Varying a minibinder against a DUF1330 protein

The starting design is a helical minibinder of 94 residues, set against a DUF1330 domain-containing protein from Sphingomonadales.

Target: MAHDQQRAEVDRNYDAFTRSLGGILAAHRDQFALMRSGGIVAYFDKPGDAYREGVSRYPDMIFSIQEVTDEPIDLGFWSHVAHD

Starting design: SRVYTLEEAVRAIRRALPDLDPDFLRYILIELSPEEIARIVEGFERGPEAGFREIARILVSPFNLEFFARQLRRASPEEFRRFVAAYREEARRR

Modelled complex:
């Protein structure tokens, strides 16, 4: 159903995004990439703007948004828990 | 019997987390079932720790969990710390 399609889209886009990240950081750091079918279609300064464009372009709601950053997410002190 | 519209859910979550962008919250919720949304909303109605625990249980995609966490940290470092505590508590129970 659409729920499963959304999760598959997120996975496909993330795979493509991680391969692209090194090439886009200099120009797009701290922006948000709207993604569809494994490709980046636009960059936004705010994640809400990416969402609104995704809804406008893709009525099926099958898209994802990726933050353009190489900064690791530190859920507080999770770095030491990662050894578990 | 607890079916929330997307707007009702966003409003309820923003009562607890007023600094989060409502369109960002709509994005986080679009992959979730009505039952998952209801658990999150009702968790936040009980308190922020319960709401964050439901988010930690329900956002199984690591990309959207990390995305939520980064946006929360930027919007409210205090609520981010509360989320991390709830996330650790939920992880410990597994």
């Amino acid at each position: 159903m659409a729920h499963d399609q959304q999760r598959a889209e997120v996975d496909r886009n993330y795979d493509a995004f991680t391969r692209s990240l090194g090439g886009i950081l200099a120009a797009h750091r701290d922006q948000f990439a709207l993604m569809r079918s494994g490709g980046i279609v636009a960059y936004f300064d705010k994640p809400g703007d990416a969402y609104r464009e995704g809804v406008s372009r893709y009525p099926d709601m099958i898209f994802s948004i990726q933050e353009v950053t190489d900064e690791p997410i530190d859920l507080g002190f999770w770095s030491h828990v990662a050894h578990d | 019997s607890r079916v929330y519209t997307l707007e009702e859910a966003v409003r309820a979550i923003r009562r607890a987390l007023p600094d989060l962008d409502p369109d960002f919250l709509r994005y986080i919720l679009i992959e979730l079932s009505p039952e998952e949304i209801a658990r999150i909303v009702e968790g936040f109605e009980r308190g922020p720790e319960a709401g964050f625990r439901e988010i930690a249980r329900i956002l199984v995609s690591p990309f959207n969990l990390e995305f939520f966490a980064r946006q929360l940290r930027r919007a409210s470092p205090e609520e981010f710390r509360r989320f991390v505590a709830a996330y650790r508590e939920e992880a410990r129970r597994r």

The binder's helix 2 lies across target P47, Y51 and R52 and reaches the strand carrying I65. Helix 5 spans target V10, Y14, F32 and I73, while helix 6 meets the target loop from I73 to W78. Every structure and every effect on binding described here is computed, not measured. Each variant is made from the working design, the best so far, and compared with it.

Variant 1. Q: What does D23H do in helix 2? A: It is predicted to be harmful, so the starting design stays. Histidine still touches target G48, Y51 and R52, but loses the aspartate's salt bridge to R52. A negative charge probably suits this spot beside the arginine.

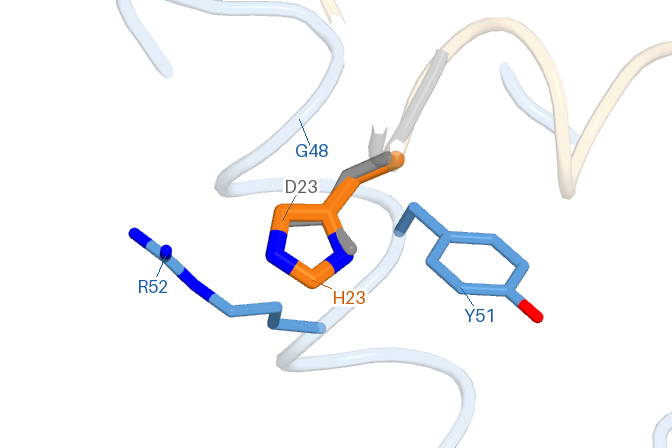
D23H beside target G48, Y51 and R52, with the old side chain gray, the new one orange and target residues blue. Dashes in these pictures mark polar contacts in a single prediction; only those that persist from model to model count as bonds in the text.

Variant 2. Q: How do P62L and F63Q fare together in helix 5? A: The modelled interaction gets stronger, and both enter the working design. Position 62 has no consistent contact before or after. Glutamine 63 rests against target V10 and Y14 as phenylalanine does, and binder Q71 gains contact with target P47. Replacing proline may ease the helix, and glutamine can form hydrogen bonds, but neither mutation can be credited alone.

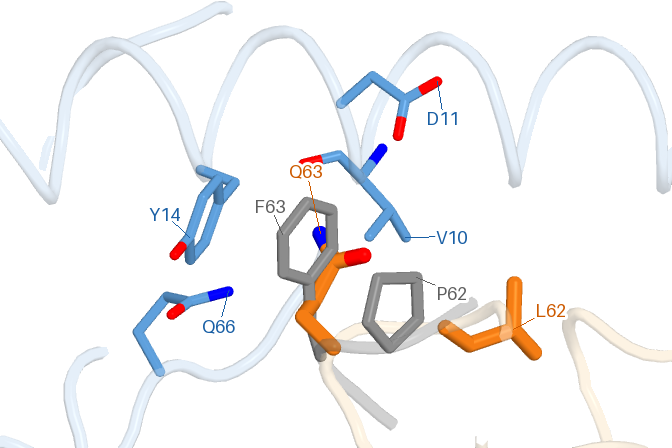
F63Q and P62L with target V10, D11, Y14 and Q66.

Variant 3. Q: What about F24Q, E36G and R88Y, in helices 2, 3 and 6? A: This is a far poorer predicted binder and is set aside. In the working design, F24 touches target P47, E36 pairs with target R7, and R88 hydrogen-bonds to the backbone of target L75. The variant cannot be placed reliably on the target, so which loss matters is unknown.

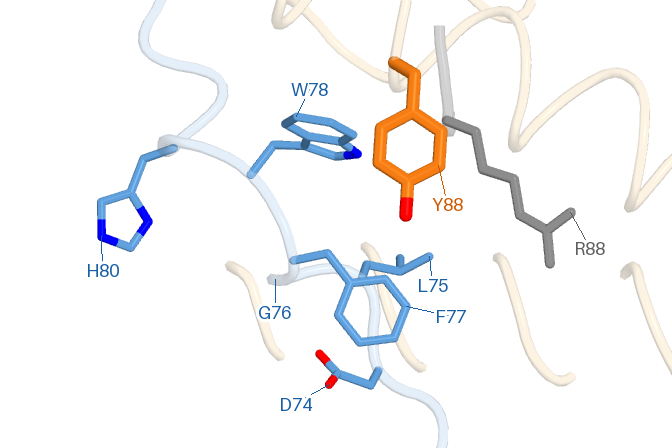
R88Y with target D74 through W78 and H80.

Variant 4. Q: What follows from two alanine mutations, F67A and R94A? A: The modelled interaction gets much weaker, and neither is kept. From helix 5, F67 nestles among target F32, P47, I65 and E67, whereas alanine only grazes E67. Position 94, at the binder's end, has no lasting contact either way, so an emptied hydrophobic patch is the likelier cause.

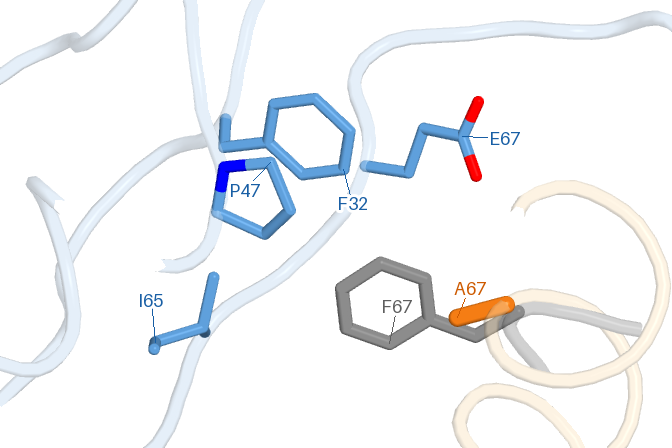
F67A among target F32, P47, I65 and E67.

Variant 5. Q: How does helix 2 respond to Y27T? A: The mutation is predicted to be very harmful, and tyrosine stays. Y27 lies against target Y51, S64 and I65 and hydrogen-bonds to the I65 backbone. Threonine touches target P47, Y51 and I65 but lacks that bond, presumably being too short. Binder F24 and F67 also lose contact with target P47.

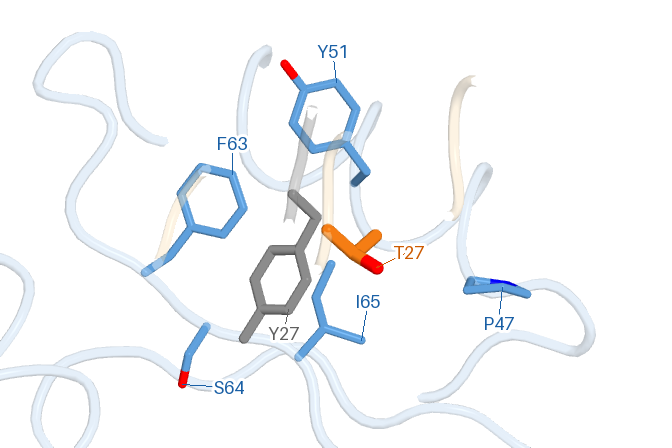
Y27T with target P47, Y51, F63, S64 and I65.

Variant 6. Q: What happens with E31Q, at the end of helix 2? A: It is expected to give a stronger binder and joins the working design. Glutamate touches target Q6 and has a backbone hydrogen bond with target R7, while glutamine leans on target V10. A neutral amide may sit more comfortably than a charge beside that nonpolar valine.

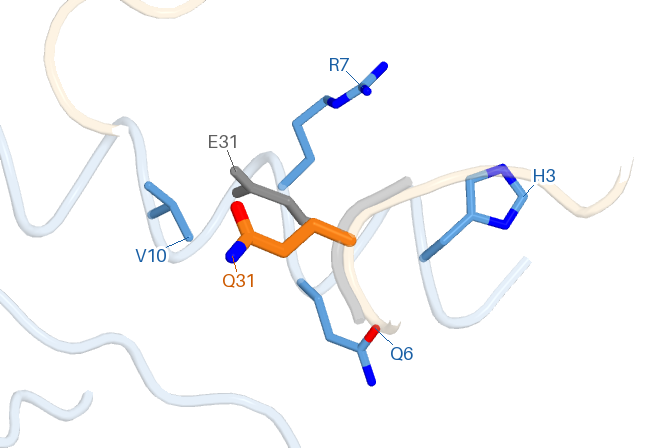
E31Q with target H3, Q6, R7 and V10.

Variant 7. Q: And N64P, in helix 5? A: It is predicted to be harmless but brings no gain, so it is not adopted. Both asparagine and proline merely brush target V10. Proline is often tolerated near the start of a helix, which may apply here.

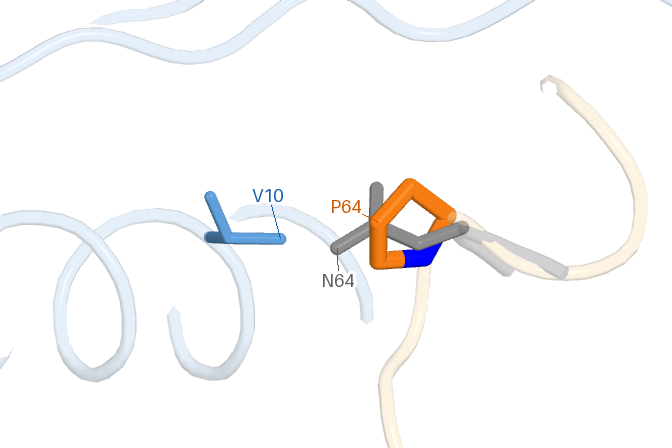
N64P near target V10.

Variant 8. Q: What comes of Y27N and Q31W in helix 2, with S33L in the next loop? A: The variant is expected to be a much weaker binder and is dropped. No dependable placement emerges to compare with the old contacts of Y27 with target I65, Q31 with target V10, and S33 with target H3. Given variant 5, losing the tyrosine could be enough, though the other mutations may contribute.

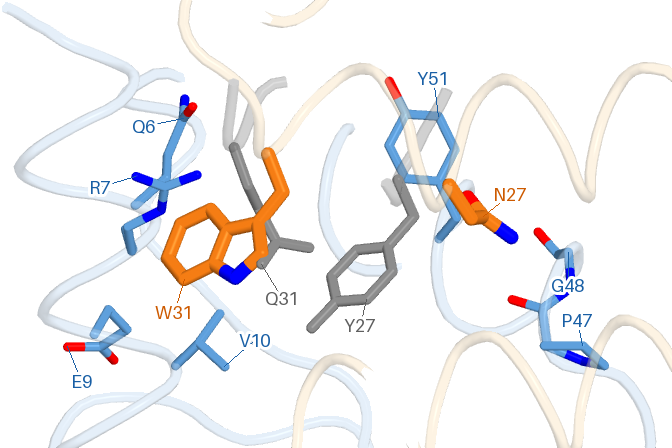
Q31W and Y27N laid onto the earlier design's pose, near target Q6, R7, V10, P47 and Y51.

Variant 9. Q: Suppose Y27E is paired with Y87F in helix 6? A: Predicted binding falls sharply, and the working design stands. Glutamate 27 leaves target Y51, S64 and I65 for K46, P47 and the G48 backbone. The binder shifts, and its D23 comes away from target G48, Y51 and R52. Either ring at position 87 touches target L75, so suspicion falls mainly on Y27E.

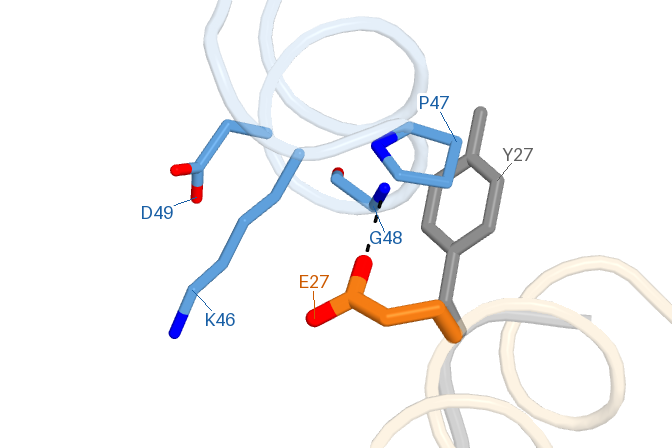
Y27E with target K46, P47, G48 and D49, the old binder laid onto the new pose.

Variant 10. Q: What do D21P, L32V and S33T do in the loops flanking helix 2? A: They make a far poorer predicted binder and are not kept. Position 21 loses a faint touch on target G48, V32 gains a backbone hydrogen bond with target H3, and T33 only skims that histidine. Binder I30 and F67 lose target Q6 and P47, respectively. These modest changes do not clearly explain so large an effect, although altered loops might reposition the helix.

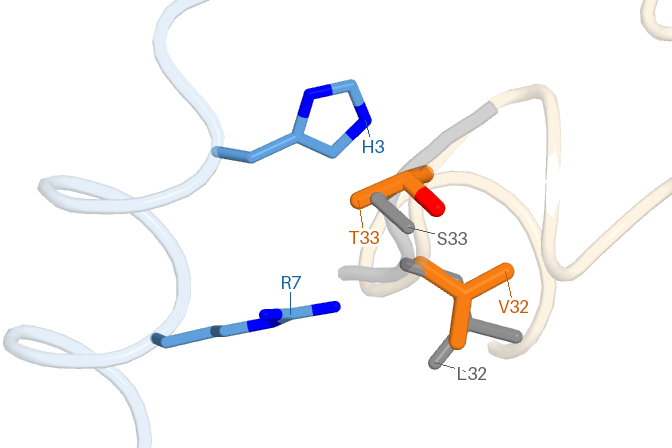
S33T and L32V beside target H3 and R7.

Variant 11. Q: How about Y27Q, Q63R and F83Y together? A: The set is predicted to be strongly harmful and is discarded. Glutamine 27 lacks the tyrosine's bond to the target I65 backbone. In the current working design, binder Q63 also hydrogen-bonds to that backbone and to target Q66; arginine trades these bonds for salt bridges to target D11 and D15. Y83, in helix 6, settles against target L75. The new contacts apparently cannot replace the bonds to the strand.

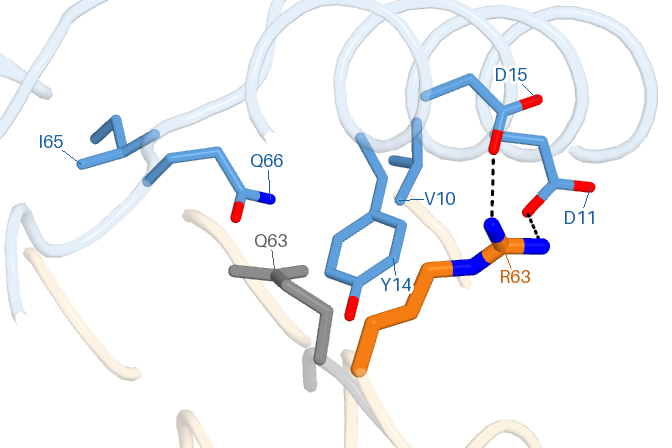
Q63R with target V10, D11, Y14, D15, I65 and Q66.

Variant 12. Q: What is the effect of F24V in helix 2? A: The modelled interaction is about unchanged, and so the working design remains. Valine covers target P47 as phenylalanine does, suggesting that a smaller hydrophobic group suffices. Elsewhere, gains and losses seem to balance, with binder R74 replacing R70 as the salt-bridge partner of target E67.

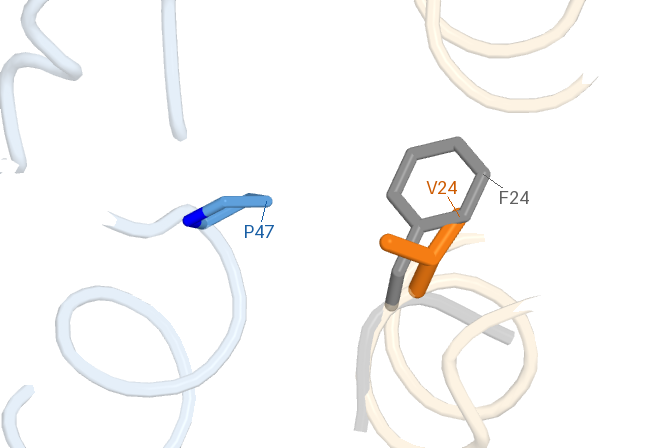
F24V beside target P47.

Variant 13. Q: Where do E66Q and R73D in helix 5, plus F80L in helix 6, lead? A: To a much weaker predicted binder, which is passed over. Position 66 still touches target I73, but D73 loses the arginine's salt bridge to target E71, and L80 no longer reaches target I73. The binder shifts, pulling its F67 off target F32 and P47. Charge reversal and lost bulk could both be responsible.

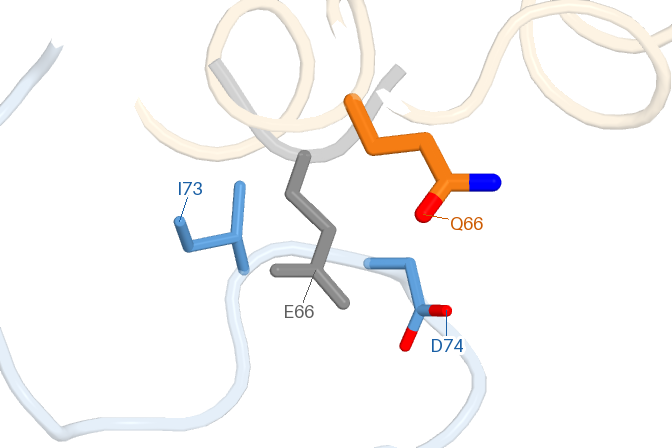
E66Q with target I73 and D74.

Variant 14. Q: What does R73P do on its own? A: The modelled interaction gets far weaker, so arginine stays. Proline touches target W78 but gives up the salt bridge to target E71, and binder F80 loses target I73. With no backbone hydrogen to donate, a proline this late in helix 5 may also distort it.

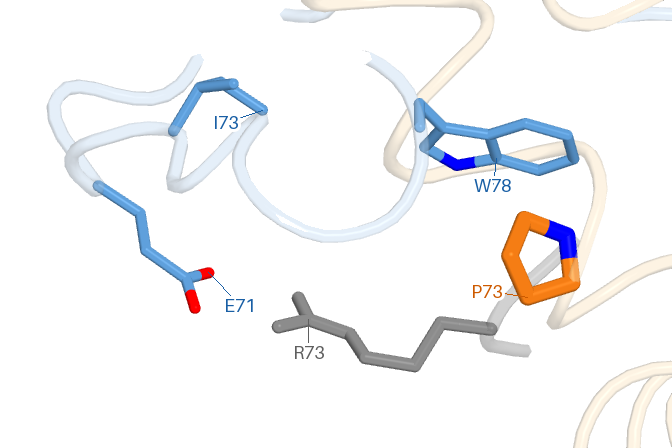
R73P with target E71, I73 and W78.

Variant 15. Q: What if L6F in helix 1 accompanies Y27L? A: The pair is predicted to be very harmful and is left behind. Position 6 loses only a glancing contact with target Y51. Leucine 27 fits against target P47, Y51 and I65, but its side chain cannot hydrogen-bond to the I65 backbone. Hydrophobic contact alone seems insufficient here.

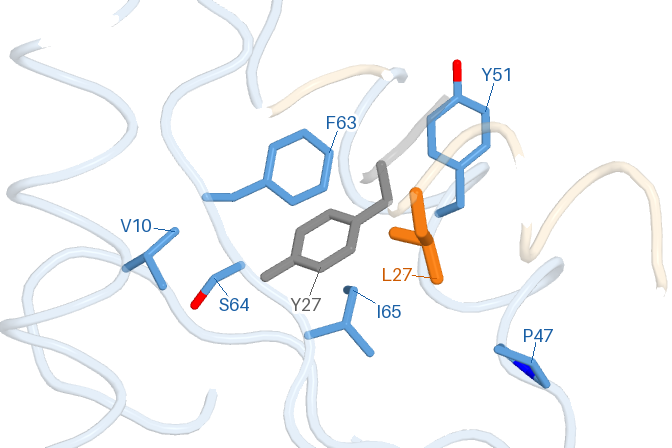
Y27L with target V10, P47, Y51, F63, S64 and I65.

Variant 16. Q: How do F24V, L32V and N64P behave in combination? A: Together they are predicted to be helpful, and all three enter the working design. Their own contacts hardly change: V24 stays on target P47, V32 grazes target H3 and R7, and P64 grazes target V10. In helix 5, however, L62 now touches target Y14, E66 hydrogen-bonds to it, and A69 meets target I73, while binder F67 and R70 let go of target E67. A subtle reseating may explain the gain, which cannot be assigned to one mutation.

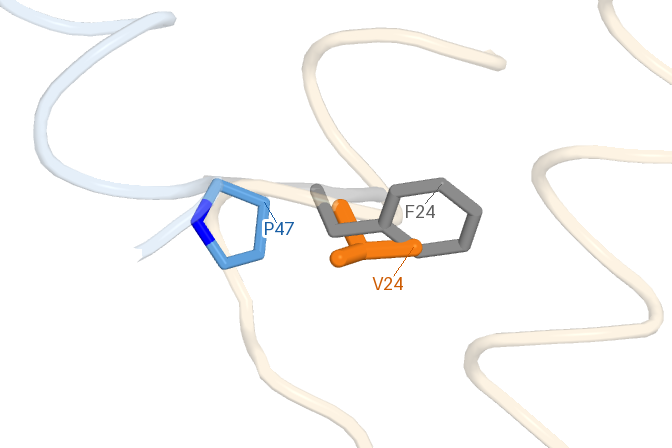
F24V next to target P47.

Variant 17. Q: What results from E36D in helix 3 with Y87H in helix 6? A: The pair is predicted to be harmless, without benefit, and is not taken up. The shorter aspartate loses the salt bridge to target R7, while histidine stays against target L75 and adds a hydrogen bond to its backbone. The effects may cancel, or both may be small.

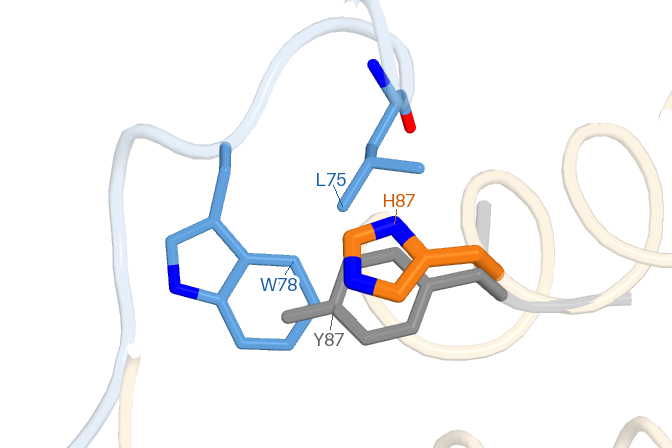
Y87H with target L75 and W78.

The best design overall is variant 16, a far better predicted binder than the start, with a confidently modelled interface. It carries F24V, E31Q, L32V, P62L, F63Q and N64P.

Final design: SRVYTLEEAVRAIRRALPDLDPDVLRYILIQVSPEEIARIVEGFERGPEAGFREIARILVSLQPLEFFARQLRRASPEEFRRFVAAYREEARRR

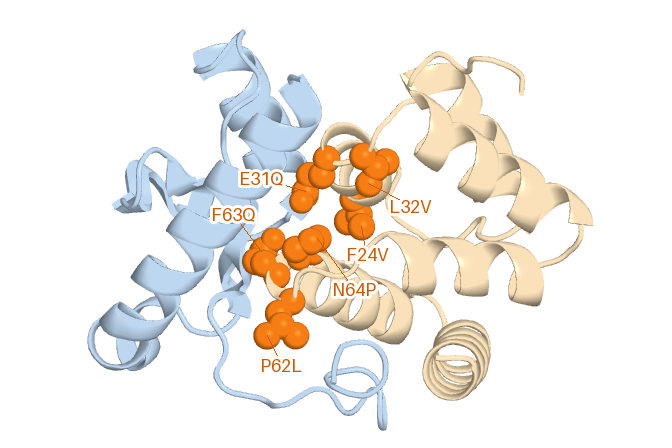
The whole final complex, with the target pale blue, the binder pale orange and side chains that differ from the start as orange spheres.

What, then, does this target want? The predictions favor a binder that combines packing with hydrogen bonds to the target strand around I65. Tyrosine at binder position 27 supplies both, and every variant replacing it fares far worse. Binder Q63 bonds to the same strand, while a large hydrophobic ring at position 67 covers target F32, P47 and I65.

Around this center, the predictions favor an acid at binder position 23 facing target R52, a neutral amide at 31 beside target V10, and a hydrophobic residue at 24, where valine is enough. They also favor keeping binder R73 and F80 near the target loop carrying E71 and I73, with a ring at binder position 87 against target L75. The changes to avoid appear to be shrinking the central aromatic residues, trading strand hydrogen bonds for salt bridges, and placing proline late in helix 5, although it is tolerated at position 64.